Researcher: How does the starting minibinder sit on its target, Immunity protein 30 domain-containing protein?

Target: MSIEDQIATLKKMRFLDNEDYNIELIEDVLNEIAQNADNNSIIALCDIFHDDIDEPAIVGDLIETIFHIAERNGLEEGLYELTQAIAYMKPQAKNCLKRIFKSILNSEDLINPYISVLKKVVPSKKEEVMNILKEISIKQPVQYLDKINFIFKQIN

Starting design: MTQEEQYQELVKGIKEAIKEKKEGKLNKEEAEKYIRRFAELADEIGLSVEQYRVVMALLNELRRV

A model of the two together, with the target as the first chain:
């Protein structure tokens, strides 16, 4: 089964009210993707996210899968593709998008690589990311404000 | 409680649930409810990527044992 077919299968099955829902199959497909996909698949994988996914384990597995692909296949390239994917996650996956950025913010080893990515994206994409980070810092300032201010200082 | 301490408590809780299921003290339906709650808690804590990797692997084990 091609990566494209696997992604189509996940999109079809991602909601709990789907008759063919099978969490073990979803996890098995994601694990196979994590082992076999390259960074070219990241945008399509990001398109699976949806805020109506009721099973939080699916969202967590998908986040981990995308970062695993990036780590195996070129971290900065993968983070660049993830940043480009933001356009395909609005408006239906806005909460999932914030969860992805919180994962980056909580990962000390990703901060400097992601700063490097933000210096390479076009200005409109950089501004888009800064707006998302600003929203996170407003809602959870004790946990994220200092980290986000550090990032803003490095890229402006 | 620090984010690292919250993460360690989460991992401990999942490992305890795995042990209970292996001992026959937790059935499939109960385990799925625990998995959902653990994954919700992971989201509330805000995990690093490496912490997600550990937690998701443990939840998959809990599902399948």
């Amino acid at each position: 089964m091609s990566i494209e077919d696997q992604i189509a299968t996940l999109k079809k099955m991602r909601f709990l009210d789907n008759e063919d829902y099978n969490i073990e199959l979803i996890e098995d497909v994601l694990n196979e993707i994590a082992q076999n996909a390259d960074n070219n698949s990241i945008i399509a994988l990001c398109d699976i996210f949806h805020d109506d996914i009721d099973e939080p384990a699916i969202v967590g597995d998908l986040i981990e899968t995308i970062f695993h692909i990036a780590e195996r296949n070129g971290l900065e390239e993968g983070l660049y593709e993830l940043t480009q994917a933001i356009a395909y996650m609005k408006p239906q996956a806005k909460n999932c998008l914030k969860r992805i950025f919180k994962s980056i913010l909580n990962s000390e080893d990703l901060i400097n690589p992601y700063i490097s990515v933000l210096k390479k994206v076009v200005p409109s994409k950089k501004e888009e990311v800064m707006n998302i980070l600003k929203e996170i810092s407003i809602k959870q300032p004790v946990q994220y404000l200092d980290k986000i201010n550090f990032i803003f200082k490095q890229i402006n | 409680m620090t984010q690292e301490e919250q993460y360690q408590e989460l991992v401990k809780g999942i490992k305890e649930a795995i042990k209970e299921k292996k001992e026959g003290k937790l059935n499939k339906e109960e385990a799925e409810k625990y998995i959902r709650r653990f994954a919700e808690l992971a989201d509330e804590i805000g995990l690093s990527v490496e912490q997600y990797r550990v937690v998701m692997a443990l939840l998959n084990e809990l599902r399948r044992v």

Modeller: Every structure and binding effect here is computed, not measured. On binder helix 2, R36 and D43 form salt bridges with target E55 and R99, while A39 rests against target P56 and A57. The following loop hydrogen-bonds to target N106. Along helix 3, V49 meets target F67, Y52 and M56 cover target G60, and R53, R63 and R64 pair with target carboxylates.

Researcher: With that as the parent, what do A39E and R53Y do?

Modeller: They are predicted to destabilize the complex. E39 keeps alanine's contacts, while Y53 trades salt bridges with target E64 and E71 for packing and hydrogen bonds around H68 and E71. Lost charge pairing may matter, but either mutation could be responsible.

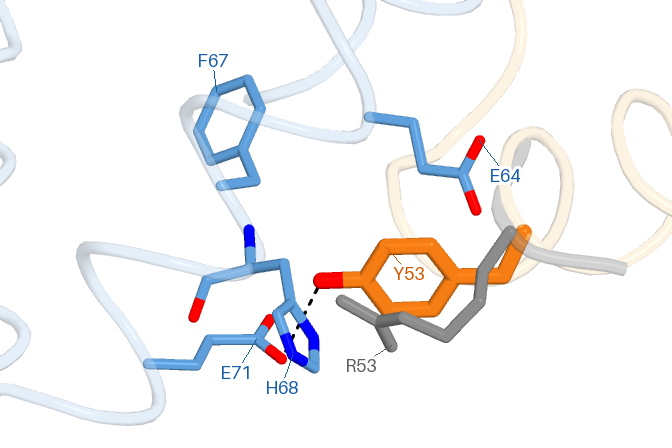
R53Y near target E64, H68 and E71, with the old side chain gray, the new one orange and target residues blue. These views use one predicted model apiece and draw its polar contacts as dashes; the discussion ignores those that don't recur across predictions.

Researcher: What about Y52H?

Modeller: The modelled interface is about as good, and the parent stays. Histidine retains target G60 and exchanges S103 for I63, so a smaller ring seems adequate.

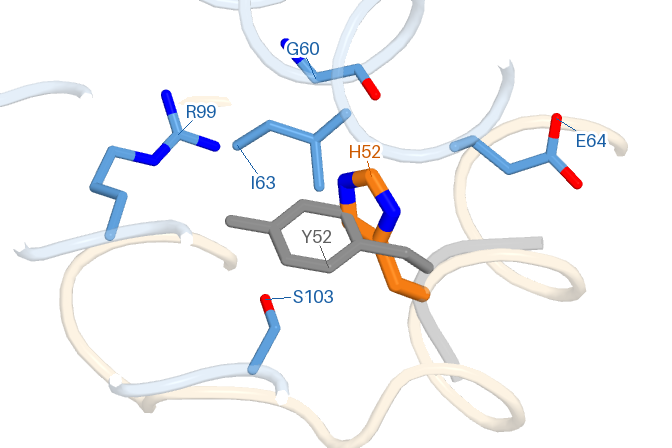
Y52H beside target G60, I63 and S103.

Researcher: And E32W, on helix 2?

Modeller: The modelled interface deteriorates. The glutamate only grazes target I23, whereas tryptophan hydrogen-bonds to target E55. However, binder V49 loses target S103, and binder R64 loses its hydrogen bond to target E24, which may outweigh the gain.

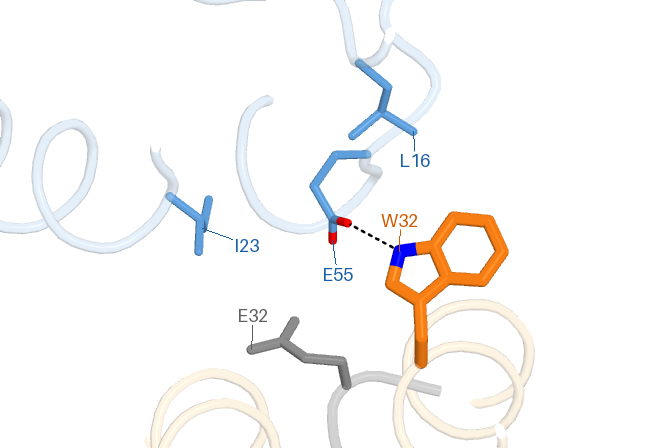
E32W with target L16, I23 and E55.

Researcher: How does V49E fare?

Modeller: It is predicted to destabilize the complex greatly. Valine contacts target F67, S103 and L110, but this candidate cannot be placed reliably. Burying a charge in that largely hydrophobic patch is probably costly.

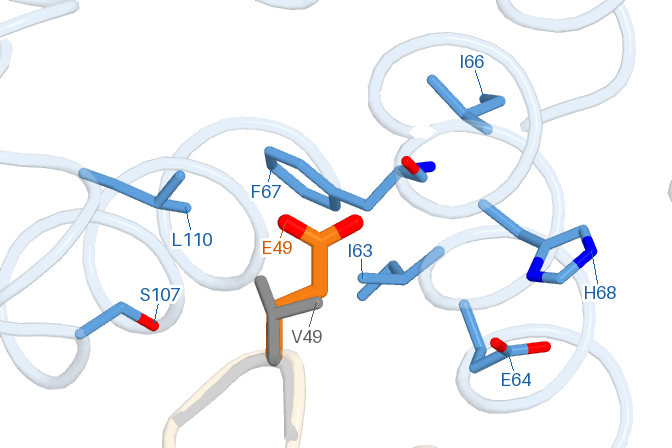
V49E overlaid on the parent's pose, near target F67, S107 and L110.

Researcher: What about V49L with L47Y in the loop?

Modeller: The modelled interface deteriorates sharply. L49 keeps target F67 and the backbone hydrogen bond to S107 but loses S103 and L110. Binder position 47 stays marginal. Leucine may be too bulky, though its effect isn't isolated.

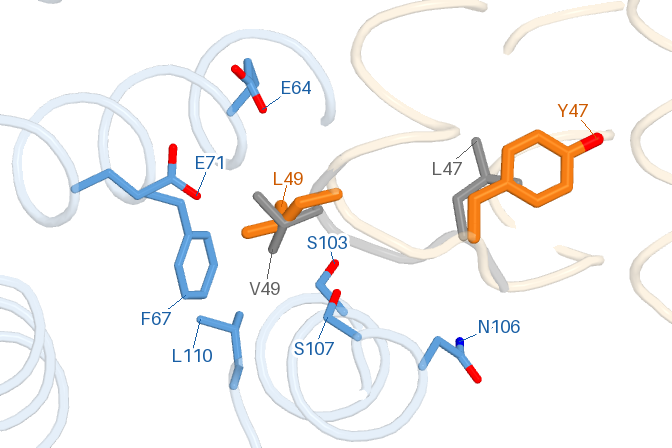
V49L and L47Y near target F67, S103, N106 and L110.

Researcher: Does R36K change anything?

Modeller: Predicted stability is essentially unchanged, and the mutation isn't kept. Lysine still touches target P56 without the salt bridge to E55, suggesting that bridge is dispensable here.

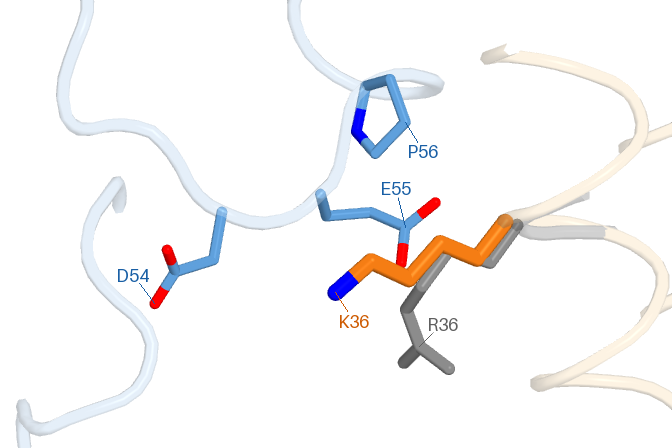
R36K beside target D54, E55 and P56.

Researcher: And V49A?

Modeller: It is predicted to stabilize the complex, and this candidate becomes the parent. Alanine gives up target S103 and L110 but retains F67 and the backbone bond to S107. Binder Y52 gains target I63 and E64, although binder I45 and R53 lose polar links. Perhaps the smaller side chain lets helix 3 settle closer.

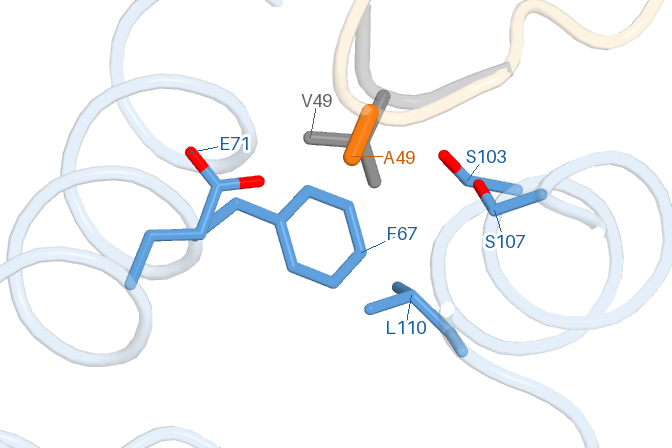
V49A among target F67, S103, S107 and L110.

Researcher: What do R36E and A39Y do to that parent?

Modeller: The modelled interface deteriorates. E36 loses arginine's hold on target D54, E55 and P56, and Y39 keeps target P56 but loses A57. Repulsion from this acidic loop and crowding by tyrosine are both plausible.

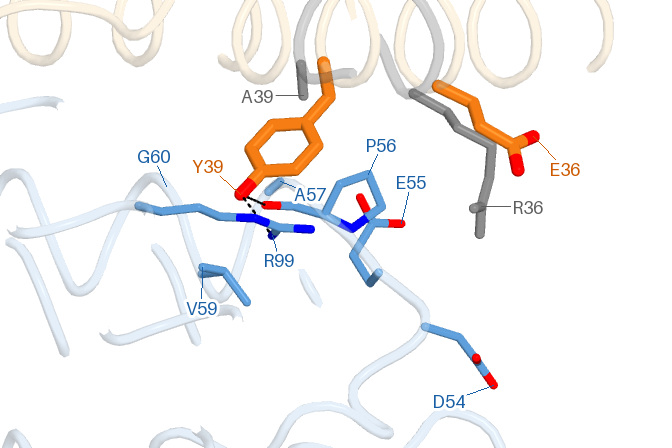
R36E and A39Y near target D54, E55, P56 and A57.

Researcher: And I35K with R36K?

Modeller: Together they are predicted to destabilize the complex severely. K35 pairs with target E55, which isoleucine only brushes, but K36 disengages and binder R64 loses its bonds to target E24 and D28. R36K alone is neutral in the earlier parent, which points tentatively to I35K or the combination.

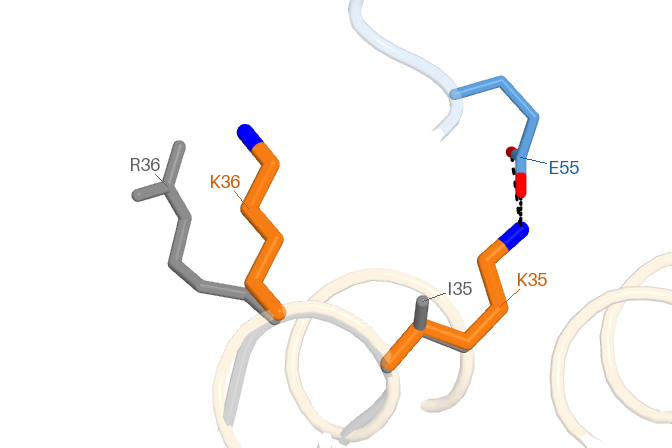
I35K and R36K near target E55, with the parent overlaid on the new pose.

Researcher: What about Y52L and R63H?

Modeller: The modelled interface holds level, so the parent stays. L52 keeps target I63 and E64 but loses G60 and S103. H63 retains target I23 and replaces the salt bridge to E27 with a hydrogen bond. Binder R53 regains its bridge to target E64, possibly compensating.

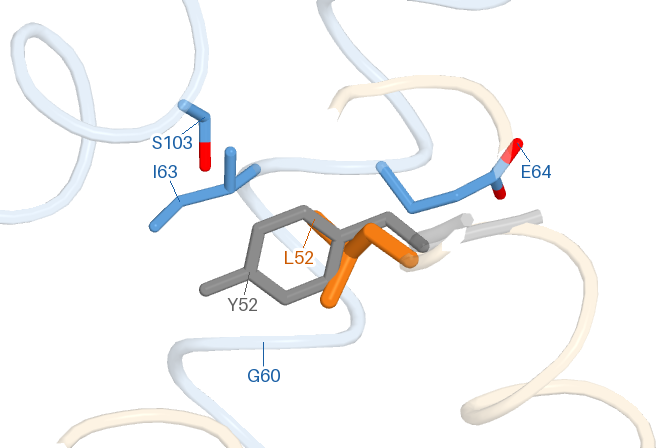
Y52L beside target G60, I63, E64 and S103.

Researcher: How about R64A, near the binder's end?

Modeller: It is predicted to destabilize the complex. Arginine hydrogen-bonds to the target's E24 backbone and pairs with E27 and D28; alanine does neither. A new bridge from binder K28 to target E24 apparently cannot make up for that.

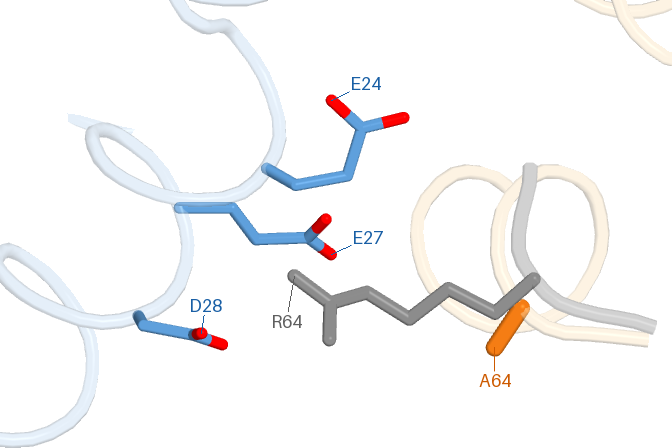
R64A with target E24, E27 and D28.

Researcher: And E40D with R63L?

Modeller: The modelled interface deteriorates, and the binder sits differently. The shorter D40 loses target P56. L63 leaves target I23, E24 and E27 and merely skims V142. Leucine cannot pair with those acids, though either mutation may contribute.

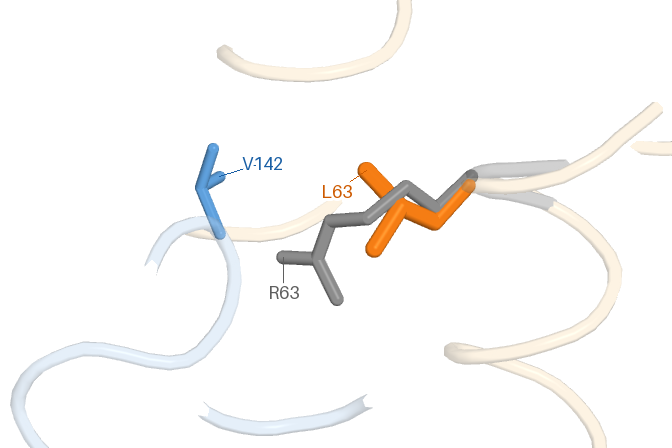
R63L near target V142, with the parent overlaid on the new pose.

Researcher: What does R63Y do alone?

Modeller: It is predicted to destabilize the complex greatly. Again the binder repositions, losing the salt bridge to target E27 and leaving tyrosine just within reach of V142. Since the histidine candidate is tolerated, a well-fitting polar partner for E27 may matter more than charge itself.

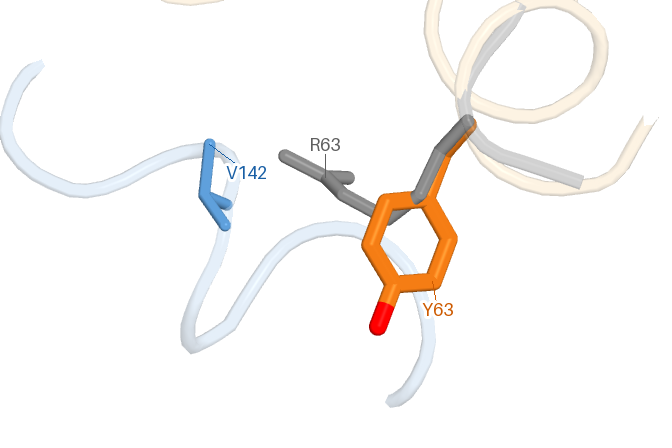
R63Y near target V142, with the parent superimposed on the new pose.

Researcher: What about A49M?

Modeller: The modelled interface deteriorates steeply. Methionine keeps alanine's contacts and adds target L110, but binder E50 now approaches the like-charged target D109. Extra bulk probably disturbs the helix's seating, consistent with alanine outperforming valine.

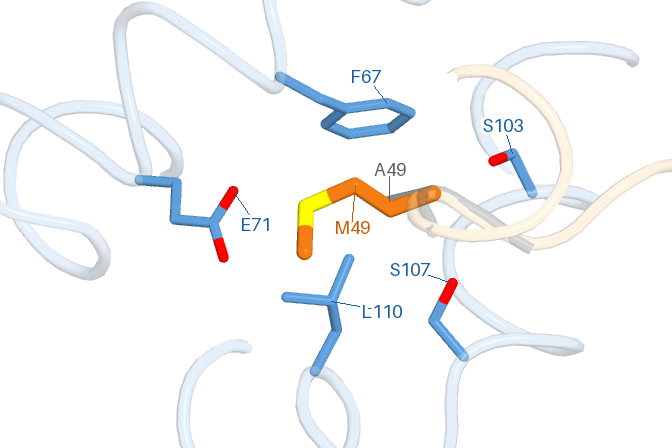
A49M among target F67, S107 and L110.

Researcher: And A39M with L47T?

Modeller: They are predicted to destabilize the complex substantially. The binder shifts, M39 loses target P56 and A57, and binder R36 lets go of the acidic loop. Position 47's backbone bonding moves from target S103 to R99 and N106. Methionine may not fit alanine's space, but the mutations can't be separated.

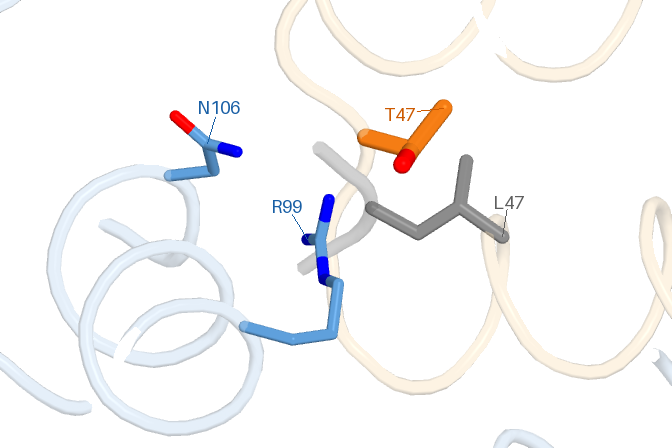
L47T beside target R99 and N106.

Researcher: What do S48G and N60H do?

Modeller: The modelled interface improves, and both pass into the parent. On helix 3, N60 hardly reaches target E27, whereas histidine lies against E27 and D61 and hydrogen-bonds to D61. G48 loosens serine's contact with target N106 and S107. The gain could come from histidine's reach, glycine's backbone freedom, or both.

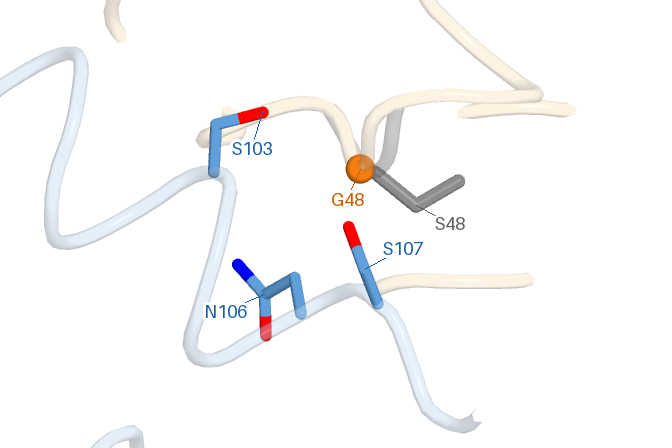
S48G near target S103, N106 and S107.

Researcher: How do G46Q and G48L fare?

Modeller: They are predicted to destabilize the complex severely, with no dependable placement emerging. In the parent, G46's backbone hydrogen-bonds to target N106, and G48 lies just off the surface. Larger side chains may crowd the target or distort this loop.

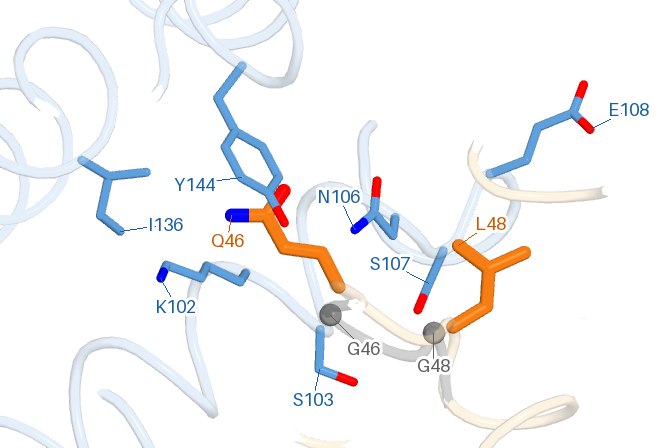
G46Q and G48L overlaid on the parent's pose, near target S103, N106 and S107.

Researcher: And E44D?

Modeller: Predicted stability hardly moves, and the parent stays. Neither acid makes lasting target contact from this spot on helix 2, which probably explains the indifference.

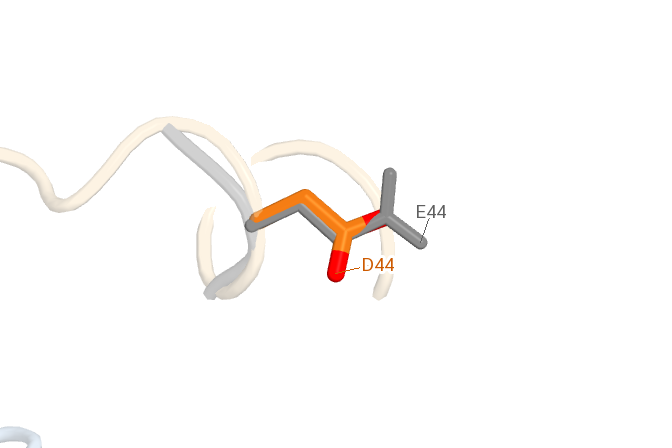
E44D, with no target residue close enough to draw.

Researcher: Which candidate is best overall?

Modeller: The one carrying S48G, V49A and N60H. Its interface is confidently modelled and greatly improved over the start.

Final design: MTQEEQYQELVKGIKEAIKEKKEGKLNKEEAEKYIRRFAELADEIGLGAEQYRVVMALLHELRRV

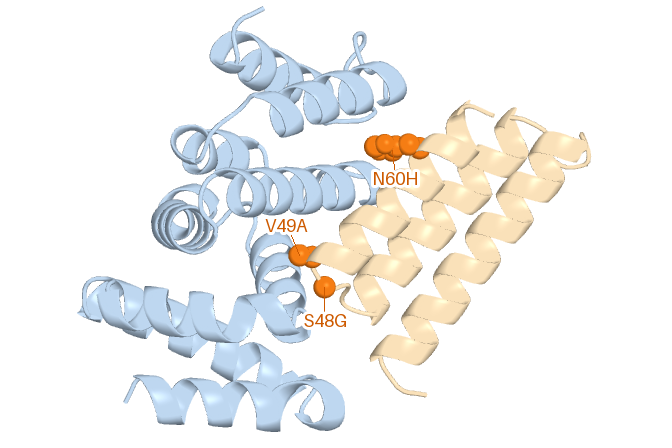
The final complex, with the target pale blue, the binder pale orange and side chains changed from the start as orange spheres.

Researcher: What does this target want from a binder?

Modeller: The predictions favor small residues where the binder comes close: alanine at 49 against target F67 and, less certainly, alanine at 39 and glycines at 46 and 48, with backbone hydrogen bonds to target S103, N106 and S107. Binder Y52 and M56 cover the surface around target G60, with some latitude at 52.

They also favor basic or hydrogen-bonding partners for the target's acids: binder R36 for E55, H60 for D61, R63 for E27, and R64 for E27 and D28. Binder D43 complements target R99. They disfavor bulk or negative charge at 49, tryptophan at 32, tyrosine at 63 and trimming R64. On the evidence of paired mutations, they also discourage lysine at 35, an acid at 36, leucine at 63 and larger side chains at 39 or in the loop.